Biochemist: The site on this target, Modifier of suppressor tRNAs, is largely beta sheet, with greasy side chains lying among charged and polar ones. How does a minibinder cover the grease without leaving polar groups cut off from both water and a partner?

The target sequence is: MYDVKRVIEICEEAYEKVEVVDMGNYTKIKTFYTKVCFFDEPCEMVCEYIVGVMESGIVVTRFKDKRMMVFKTIEEFSYWVGA

The starting binder is: PKHRRRFFDEEEEYYEEEESPLVEMYNALIIHIANVVEQFADEEDDTEIEVIAFTDGGEKSIKIPLAKLRKASDPENKKASQKLISKILKRLLQ

Structural biologist: All the structures and binding outcomes here are computed predictions, not experimental measurements. The binder starts by laying its second helix across the sheet, while its first strand forms backbone hydrogen bonds with target Lys66, Met68 and Val70. Each step mutates the best binder so far, which we call the baseline.

Biochemist: The first step is Asn35Ala+Gln39Glu, in that helix. Asn35 touches target Tyr26, while Gln39 hydrogen-bonds to that tyrosine and meets target Ile50 and Phe63. What's the predicted effect on binding?

Structural biologist: Positive, so both mutations enter the baseline. Ala35 still touches the tyrosine, and Glu39 keeps the glutamine's contacts while adding a salt bridge to target Lys28. That charge pair is a plausible cause, though this step cannot divide the credit between the mutations.

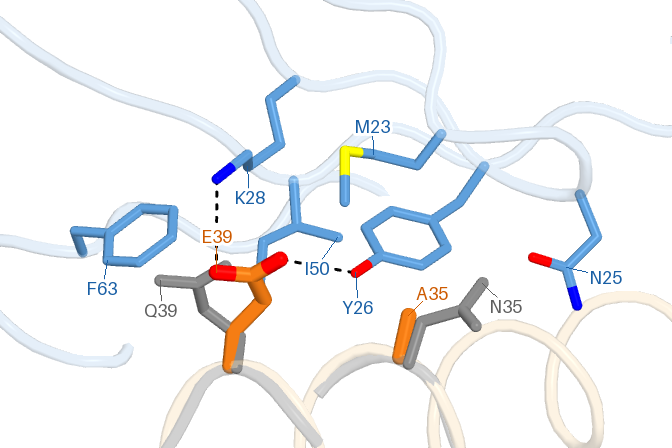
Asn35Ala+Gln39Glu, with old side chains in gray, new ones in orange, and target residues including Tyr26, Lys28 and Phe63 in blue. The close-ups each come from a single predicted structure, whose polar contacts are dashed; the text follows the consensus of the predictions, so the two can differ.

Biochemist: On the same helix, Ala28 touches target Met54. How should Ala28Leu rank against the baseline?

Structural biologist: Above it in predicted binding, and it is carried forward. Leucine spreads over target Gly52, Val53, Met54, Gly57, Ile58 and Val59, and binder Glu24 gains a hydrogen bond to the backbone of target Ser56. The glycines probably leave a shallow hollow that alanine is too small to fill.

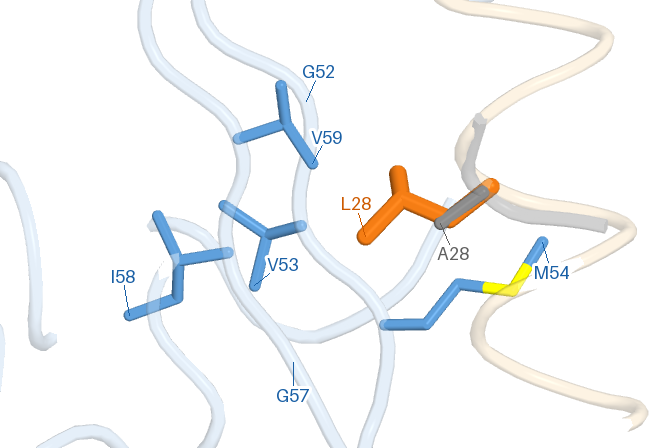
Ala28Leu beside target Gly52, Met54, Gly57 and Val59.

Biochemist: In the binder's strand, Glu50 forms a salt bridge with target Arg67, and Ile52 lies against target Arg67 and Met69. If I drop Glu50Asp+Ile52Arg, do I miss a better binder?

Structural biologist: No, it is predicted to bind about the same, so the baseline stays. Asp50 keeps the bridge, and the backbone pairing holds. Arg52 brings like charge near target Arg67, but its long stem may stand in for isoleucine's hydrocarbon.

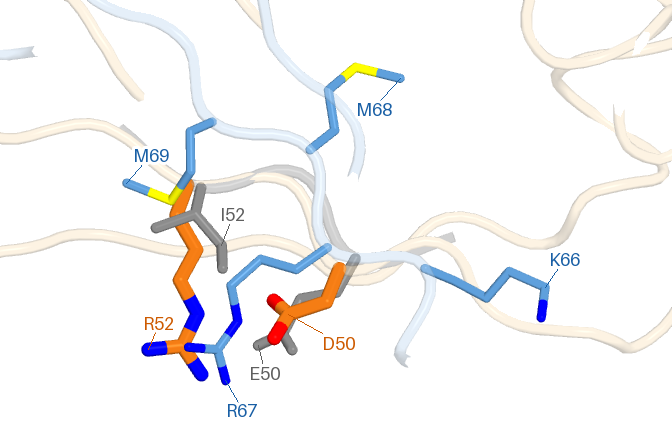
Glu50Asp+Ile52Arg along target Lys66, Arg67, Met68 and Met69.

Biochemist: Leu28 covers the patch around target Gly52 and Gly57. What's the effect of Leu28Phe?

Structural biologist: Negative, by prediction. The ring reaches the same residues, but binder Glu24 loses its hydrogen bonds to target Ser56. Since leucine beats both alanine and phenylalanine, I infer that the hollow suits a medium-sized side chain.

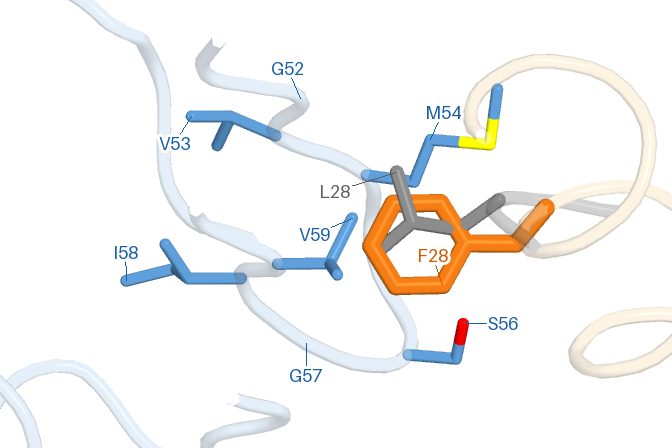
Leu28Phe with target Gly52, Met54, Ser56 and Val59.

Biochemist: Toward the helix's end, Phe40 rests against target Thr61, Phe63 and Lys66. Where does Phe40Tyr rank?

Structural biologist: Below the baseline in modelled binding. Tyrosine gains a hydrogen bond to the backbone of target Phe63 but gives up the threonine contact. The new bond may not repay the altered packing and the cost of taking a hydroxyl out of water.

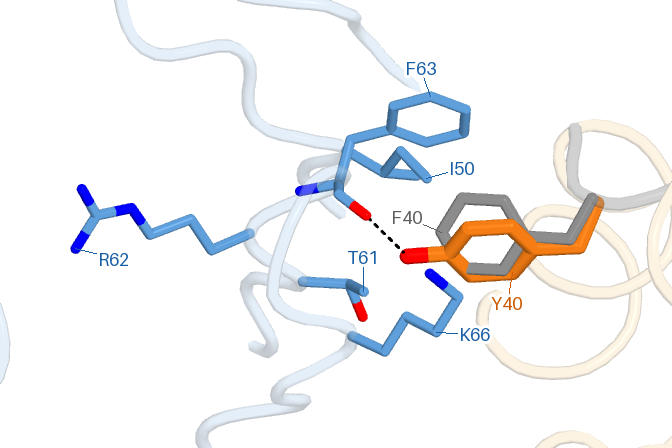
Phe40Tyr near target Thr61, Phe63 and Lys66.

Biochemist: A helical turn earlier, Val36 sits on target Thr61. Would skipping Val36Leu mean missing a better binder?

Structural biologist: No, predicted binding falls steeply. Leucine keeps that contact and reaches target Phe63, but farther along the helix, binder Asn27 leaves target Met54 and binder Glu24 loses part of its hold on target Ser56. The longer side chain may wedge the helix out of position.

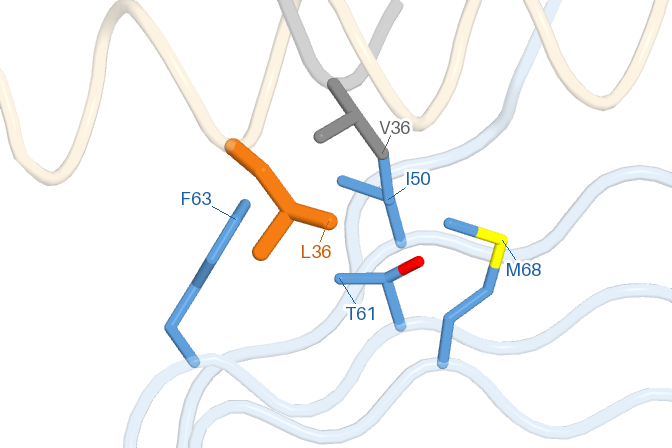
Val36Leu among target Ile50, Thr61, Phe63 and Met68.

Biochemist: What does Ala35Met+Glu50Leu do? Ala35 touches target Tyr26, and Glu50 pairs its charge with target Arg67.

Structural biologist: The computed effect is strongly negative. Met35 extends to target Ile50 and Phe63, while Leu50 keeps the backbone bonds but cannot form the salt bridge. Crowding under the helix, the missing charge pair or both could be responsible.

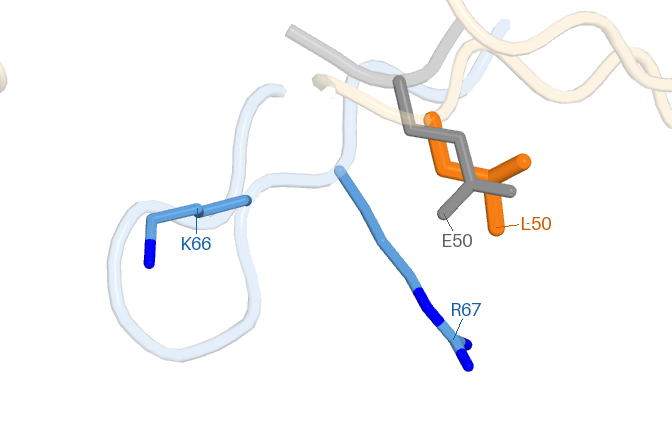
Glu50Leu next to target Lys66 and Arg67.

Biochemist: Glu39 hydrogen-bonds to target Tyr26, bridges to target Lys28, and leans on target Ile50 and Phe63. How does Glu39Asp compare with the baseline?

Structural biologist: It ranks lower in predicted binding. Aspartate retains the salt bridge and the isoleucine contact but loses both aromatic partners. It is one methylene shorter, which suggests that reach matters here as well as charge.

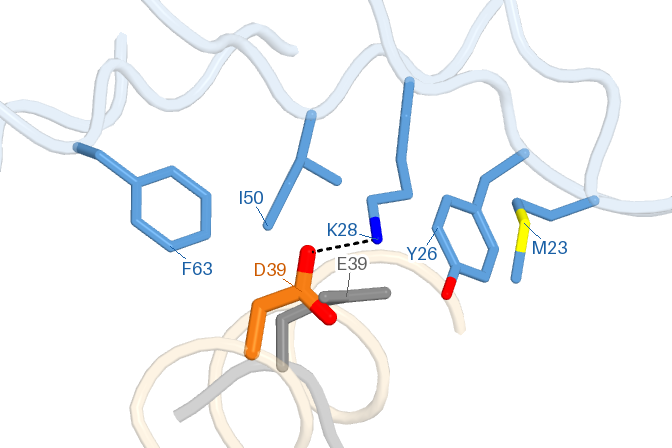
Glu39Asp with target Tyr26, Lys28, Ile50 and Phe63.

Biochemist: In the strand, Phe54 meets target Met69, Phe71 and Trp80, with a backbone hydrogen bond to target Lys72. Would I lose a better binder by dropping Phe54Pro?

Structural biologist: No, expected binding is about the same, and Phe54 stays. Proline touches target Phe71 and Glu76 and gives up the other interactions. The contacts don't explain why that costs so little.

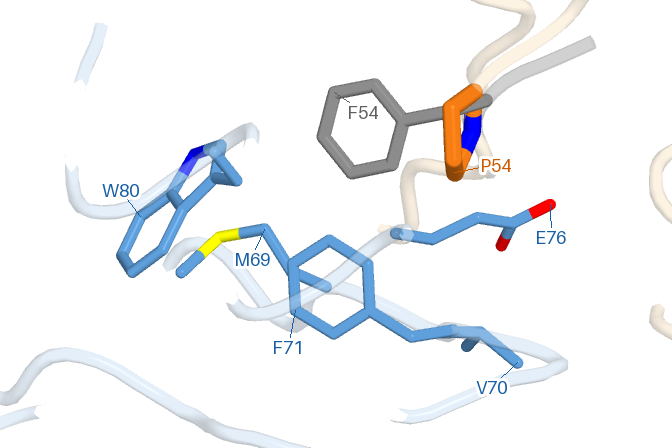
Phe54Pro near target Met69, Phe71, Glu76 and Trp80.

Biochemist: Early in the helix, Glu24 hydrogen-bonds to target Ser56 but sits near the like charge of target Glu55, and Met25 touches target Val70. What's the effect of Glu24Gly+Met25Leu?

Structural biologist: Neutral in the prediction, so neither is kept. Gly24 bonds to the serine through its backbone, and Leu25 settles against that same residue. Relief from charge repulsion might offset the lost side-chain interactions.

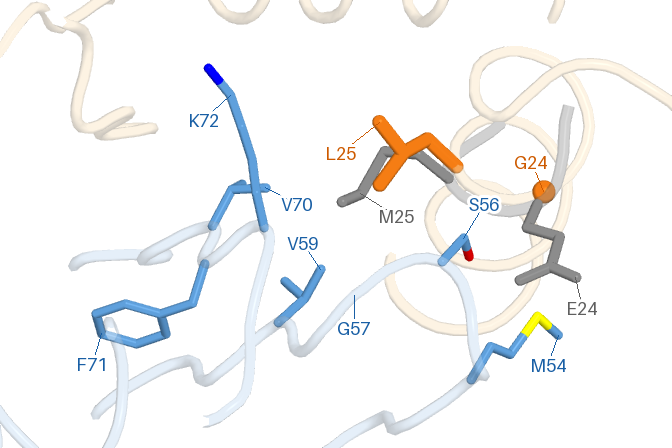
Glu24Gly+Met25Leu with target Met54, Ser56 and Val70.

Biochemist: Glu38, also helical, only grazes target Tyr26. Where would you place Glu38Tyr?

Structural biologist: Level with the baseline in computed binding, and it isn't adopted. The new ring is likewise hardly in contact with target Tyr26. This position probably lies too far toward the rim for added bulk to matter.

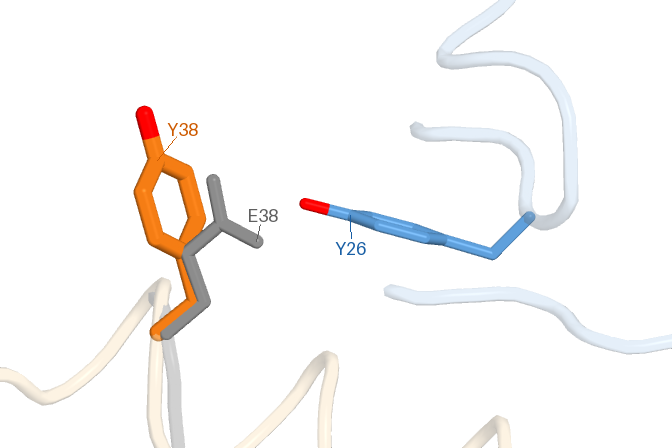
Glu38Tyr and target Tyr26.

Biochemist: Glu24Lys+Ile49Glu changes the glutamate beside target Glu55 and Ser56, along with a strand isoleucine lying against target Lys66 and Met68. Would leaving it out cost me a better binder?

Structural biologist: No, it is predicted to bind far worse. Lys24 gains a salt bridge to target Glu55 in place of the serine bonds, while Glu49 has no stable contact. Lost nonpolar packing along the strand may outweigh the new bridge, but either mutation could contribute.

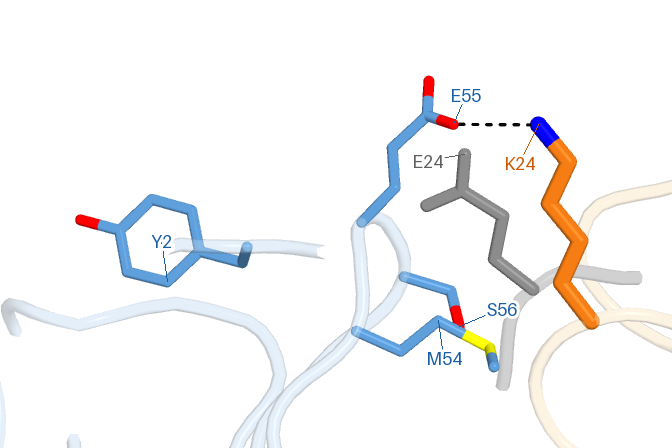
Glu24Lys beside target Met54, Glu55 and Ser56.

Biochemist: Back to Phe40 and its target partners Thr61, Phe63 and Lys66. What does Phe40Met do to predicted binding?

Structural biologist: Negative. Methionine keeps the phenylalanine and lysine contacts but, like tyrosine, misses target Thr61. Being hydrophobic is apparently not enough, and a plain, flat ring seems to fit this spot better.

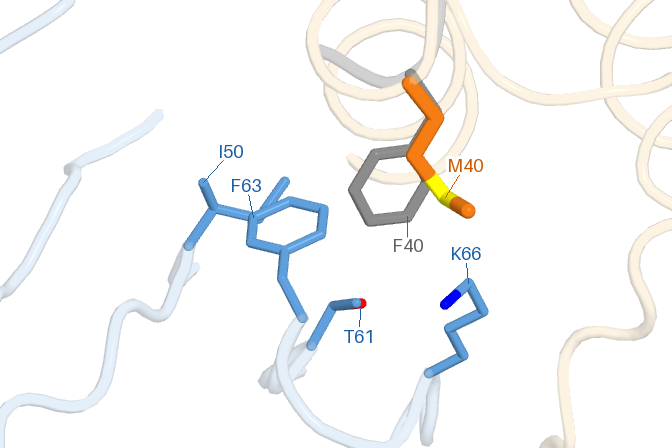
Phe40Met among target Ile50, Thr61, Phe63 and Lys66.

Biochemist: In mid-helix, His32 lies over target Ile50, Val51, Val59, Val60 and Met68, and hydrogen-bonds to target Thr61. How should His32Phe rank?

Structural biologist: Far below the baseline, as modelled. Phenylalanine keeps all those neighbours and adds target Gly52, but cannot make the hydrogen bond. Histidine probably does two jobs, covering a greasy surface while satisfying the threonine hydroxyl within it.

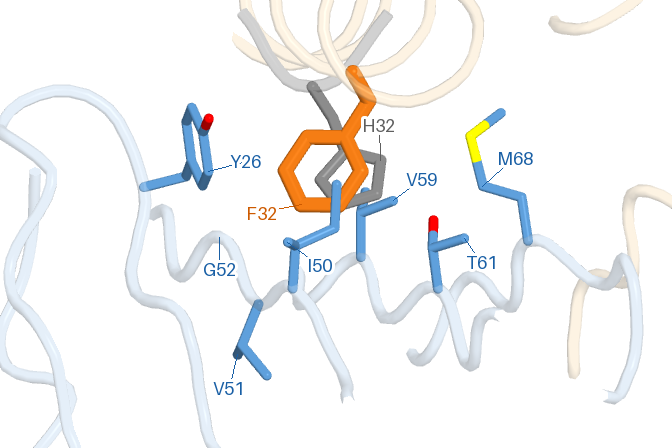
His32Phe over target Ile50, Val59, Thr61 and Met68.

Biochemist: Phe40Pro+Thr47Arg replaces the ring on target Thr61, Phe63 and Lys66, plus a loop threonine touching that same lysine. Do I miss a better binder if I pass over it?

Structural biologist: No, expected binding drops sharply. Pro40 makes no lasting contact, and Arg47 puts positive charge near target Lys66. Proline also lacks the amide hydrogen that a helix uses, so lost packing, distortion and repulsion are all possible causes.

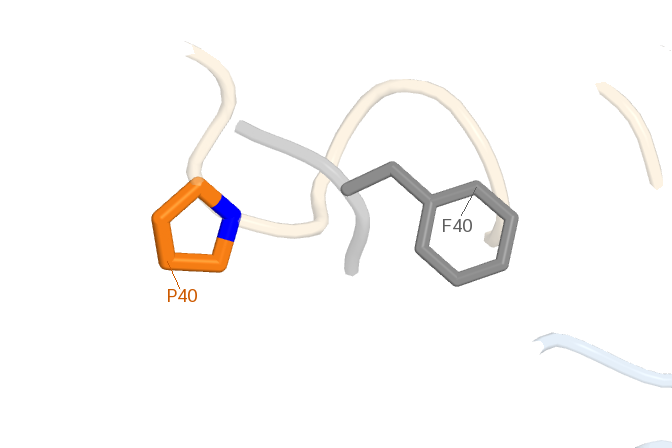
Phe40Pro, with the old binder laid onto the new pose and no target residue near enough to draw.

Biochemist: What's the effect of Glu39Met, at the glutamate that bonds to target Tyr26 and Lys28?

Structural biologist: Negative for predicted binding. Methionine touches target Glu48, Tyr49, Ile50 and Phe63, but makes neither the hydrogen bond nor the salt bridge. Taken with aspartate, this suggests that the site rewards length and a carboxylate together.

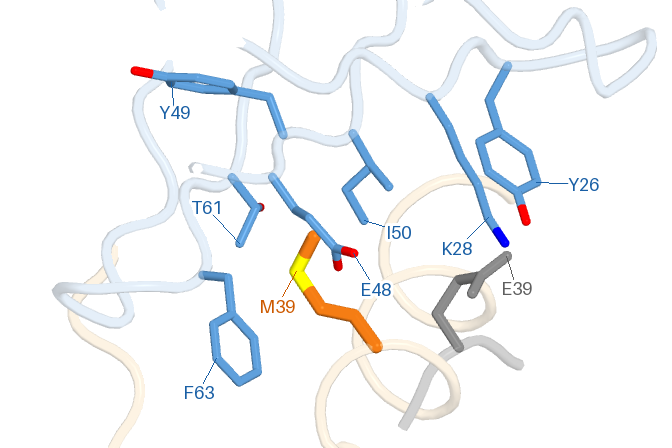
Glu39Met with target Tyr26, Lys28, Glu48, Ile50 and Phe63.

Biochemist: Ile49 contacts target Lys66 and Met68. Ile52 contacts target Arg67 and Met69, and pairs its backbone with target Met68 and Val70. Where does Ile49Glu+Ile52Phe rank?

Structural biologist: Far below the baseline in the prediction. Glu49 again finds no steady partner, and Phe52 moves to target Thr61, Lys66 and Met68, losing its backbone bonds. Binder Ala53 now pairs with target Lys66, suggesting that the strand slips out of register. Both steps containing Ile49Glu fare badly, though neither isolates it.

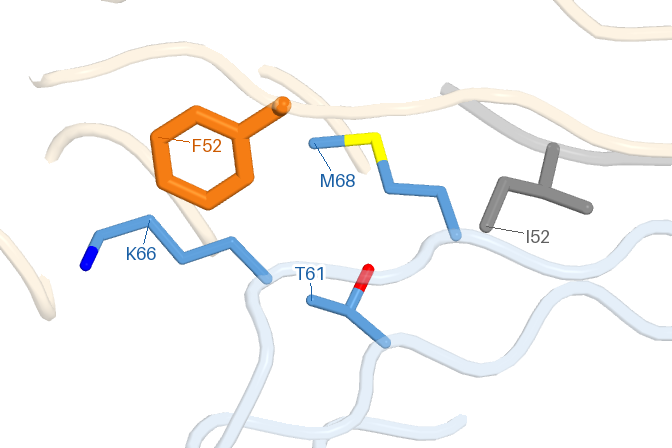
Ile52Phe near target Thr61, Lys66 and Met68, with the old binder laid onto the new pose.

Biochemist: In the same strand, Val51 touches target Met68. Would dropping Val51Trp mean missing a better binder?

Structural biologist: No, computed binding declines. Tryptophan also reaches target Val70, but binder Ile52 loses its backbone bond to that residue, and binder Ile49 leaves target Met68. The bulky ring may pry the paired strands apart.

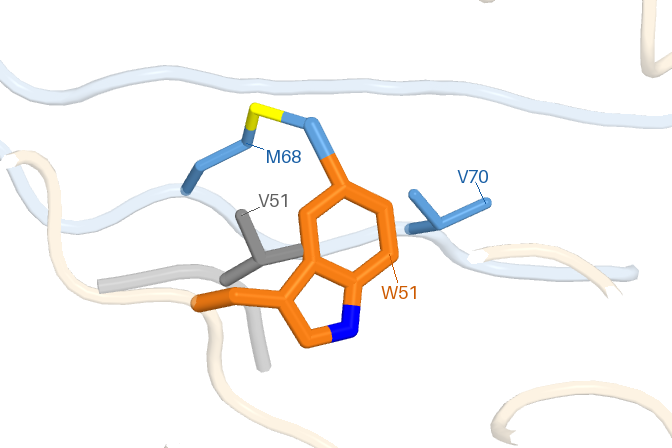
Val51Trp against target Met68 and Val70.

Biochemist: And the effect of Glu39Lys, again at the partner of target Tyr26 and Lys28?

Structural biologist: Strongly negative, by prediction. Lys39 finds a salt bridge with target Glu48 and still touches target Phe63, but abandons both those partners. Binder Glu24 also loses its bonds to target Ser56. A different charge pair apparently cannot replace the glutamate's network.

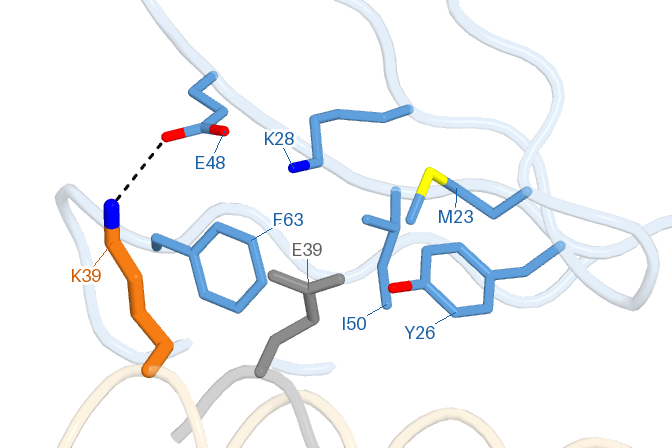
Glu39Lys with target Tyr26, Lys28, Glu48 and Phe63.

Biochemist: Which design comes out best overall?

Structural biologist: The one carrying Ala28Leu+Asn35Ala+Gln39Glu. It is predicted to bind far better than the start, and its interface is modelled with confidence.

Its sequence is: PKHRRRFFDEEEEYYEEEESPLVEMYNLLIIHIAAVVEEFADEEDDTEIEVIAFTDGGEKSIKIPLAKLRKASDPENKKASQKLISKILKRLLQ

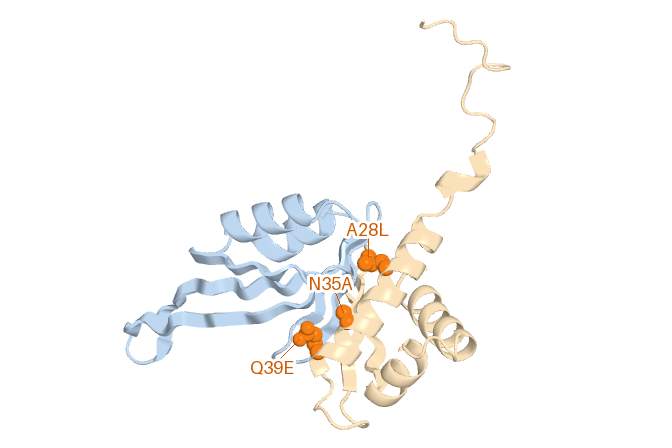
The whole final complex, with the target in pale blue, the binder in pale orange, and side chains that differ from the start as orange spheres.

Biochemist: So what does this target want from a binder?

Structural biologist: The predictions favor a closely fitted helix. It carries Leu28 over the target's glycine patch, His32 bonded to target Thr61, compact Val36 and the plain ring of Phe40. Glu39 supplies the length and charge to engage target Tyr26 and Lys28 together. Small Ala35 accompanies it, though its own contribution is unresolved.

Alongside, they favor a strand with its backbone pairing intact, nonpolar Ile49, modestly sized Val51, and an acid at binder position 50 facing target Arg67. The evidence for positions 49 and 50 comes only from paired mutations. Binder positions 24, 25, 38 and 54 tolerate some change without gain.

The things to avoid are extra bulk at binder positions 28, 36 and 51, losing the hydrogen bond at 32, shortening, neutralizing or reversing the acid at 39, and swapping out the ring at 40. Here, a new contact often fails to improve predicted binding when it disturbs those already in place.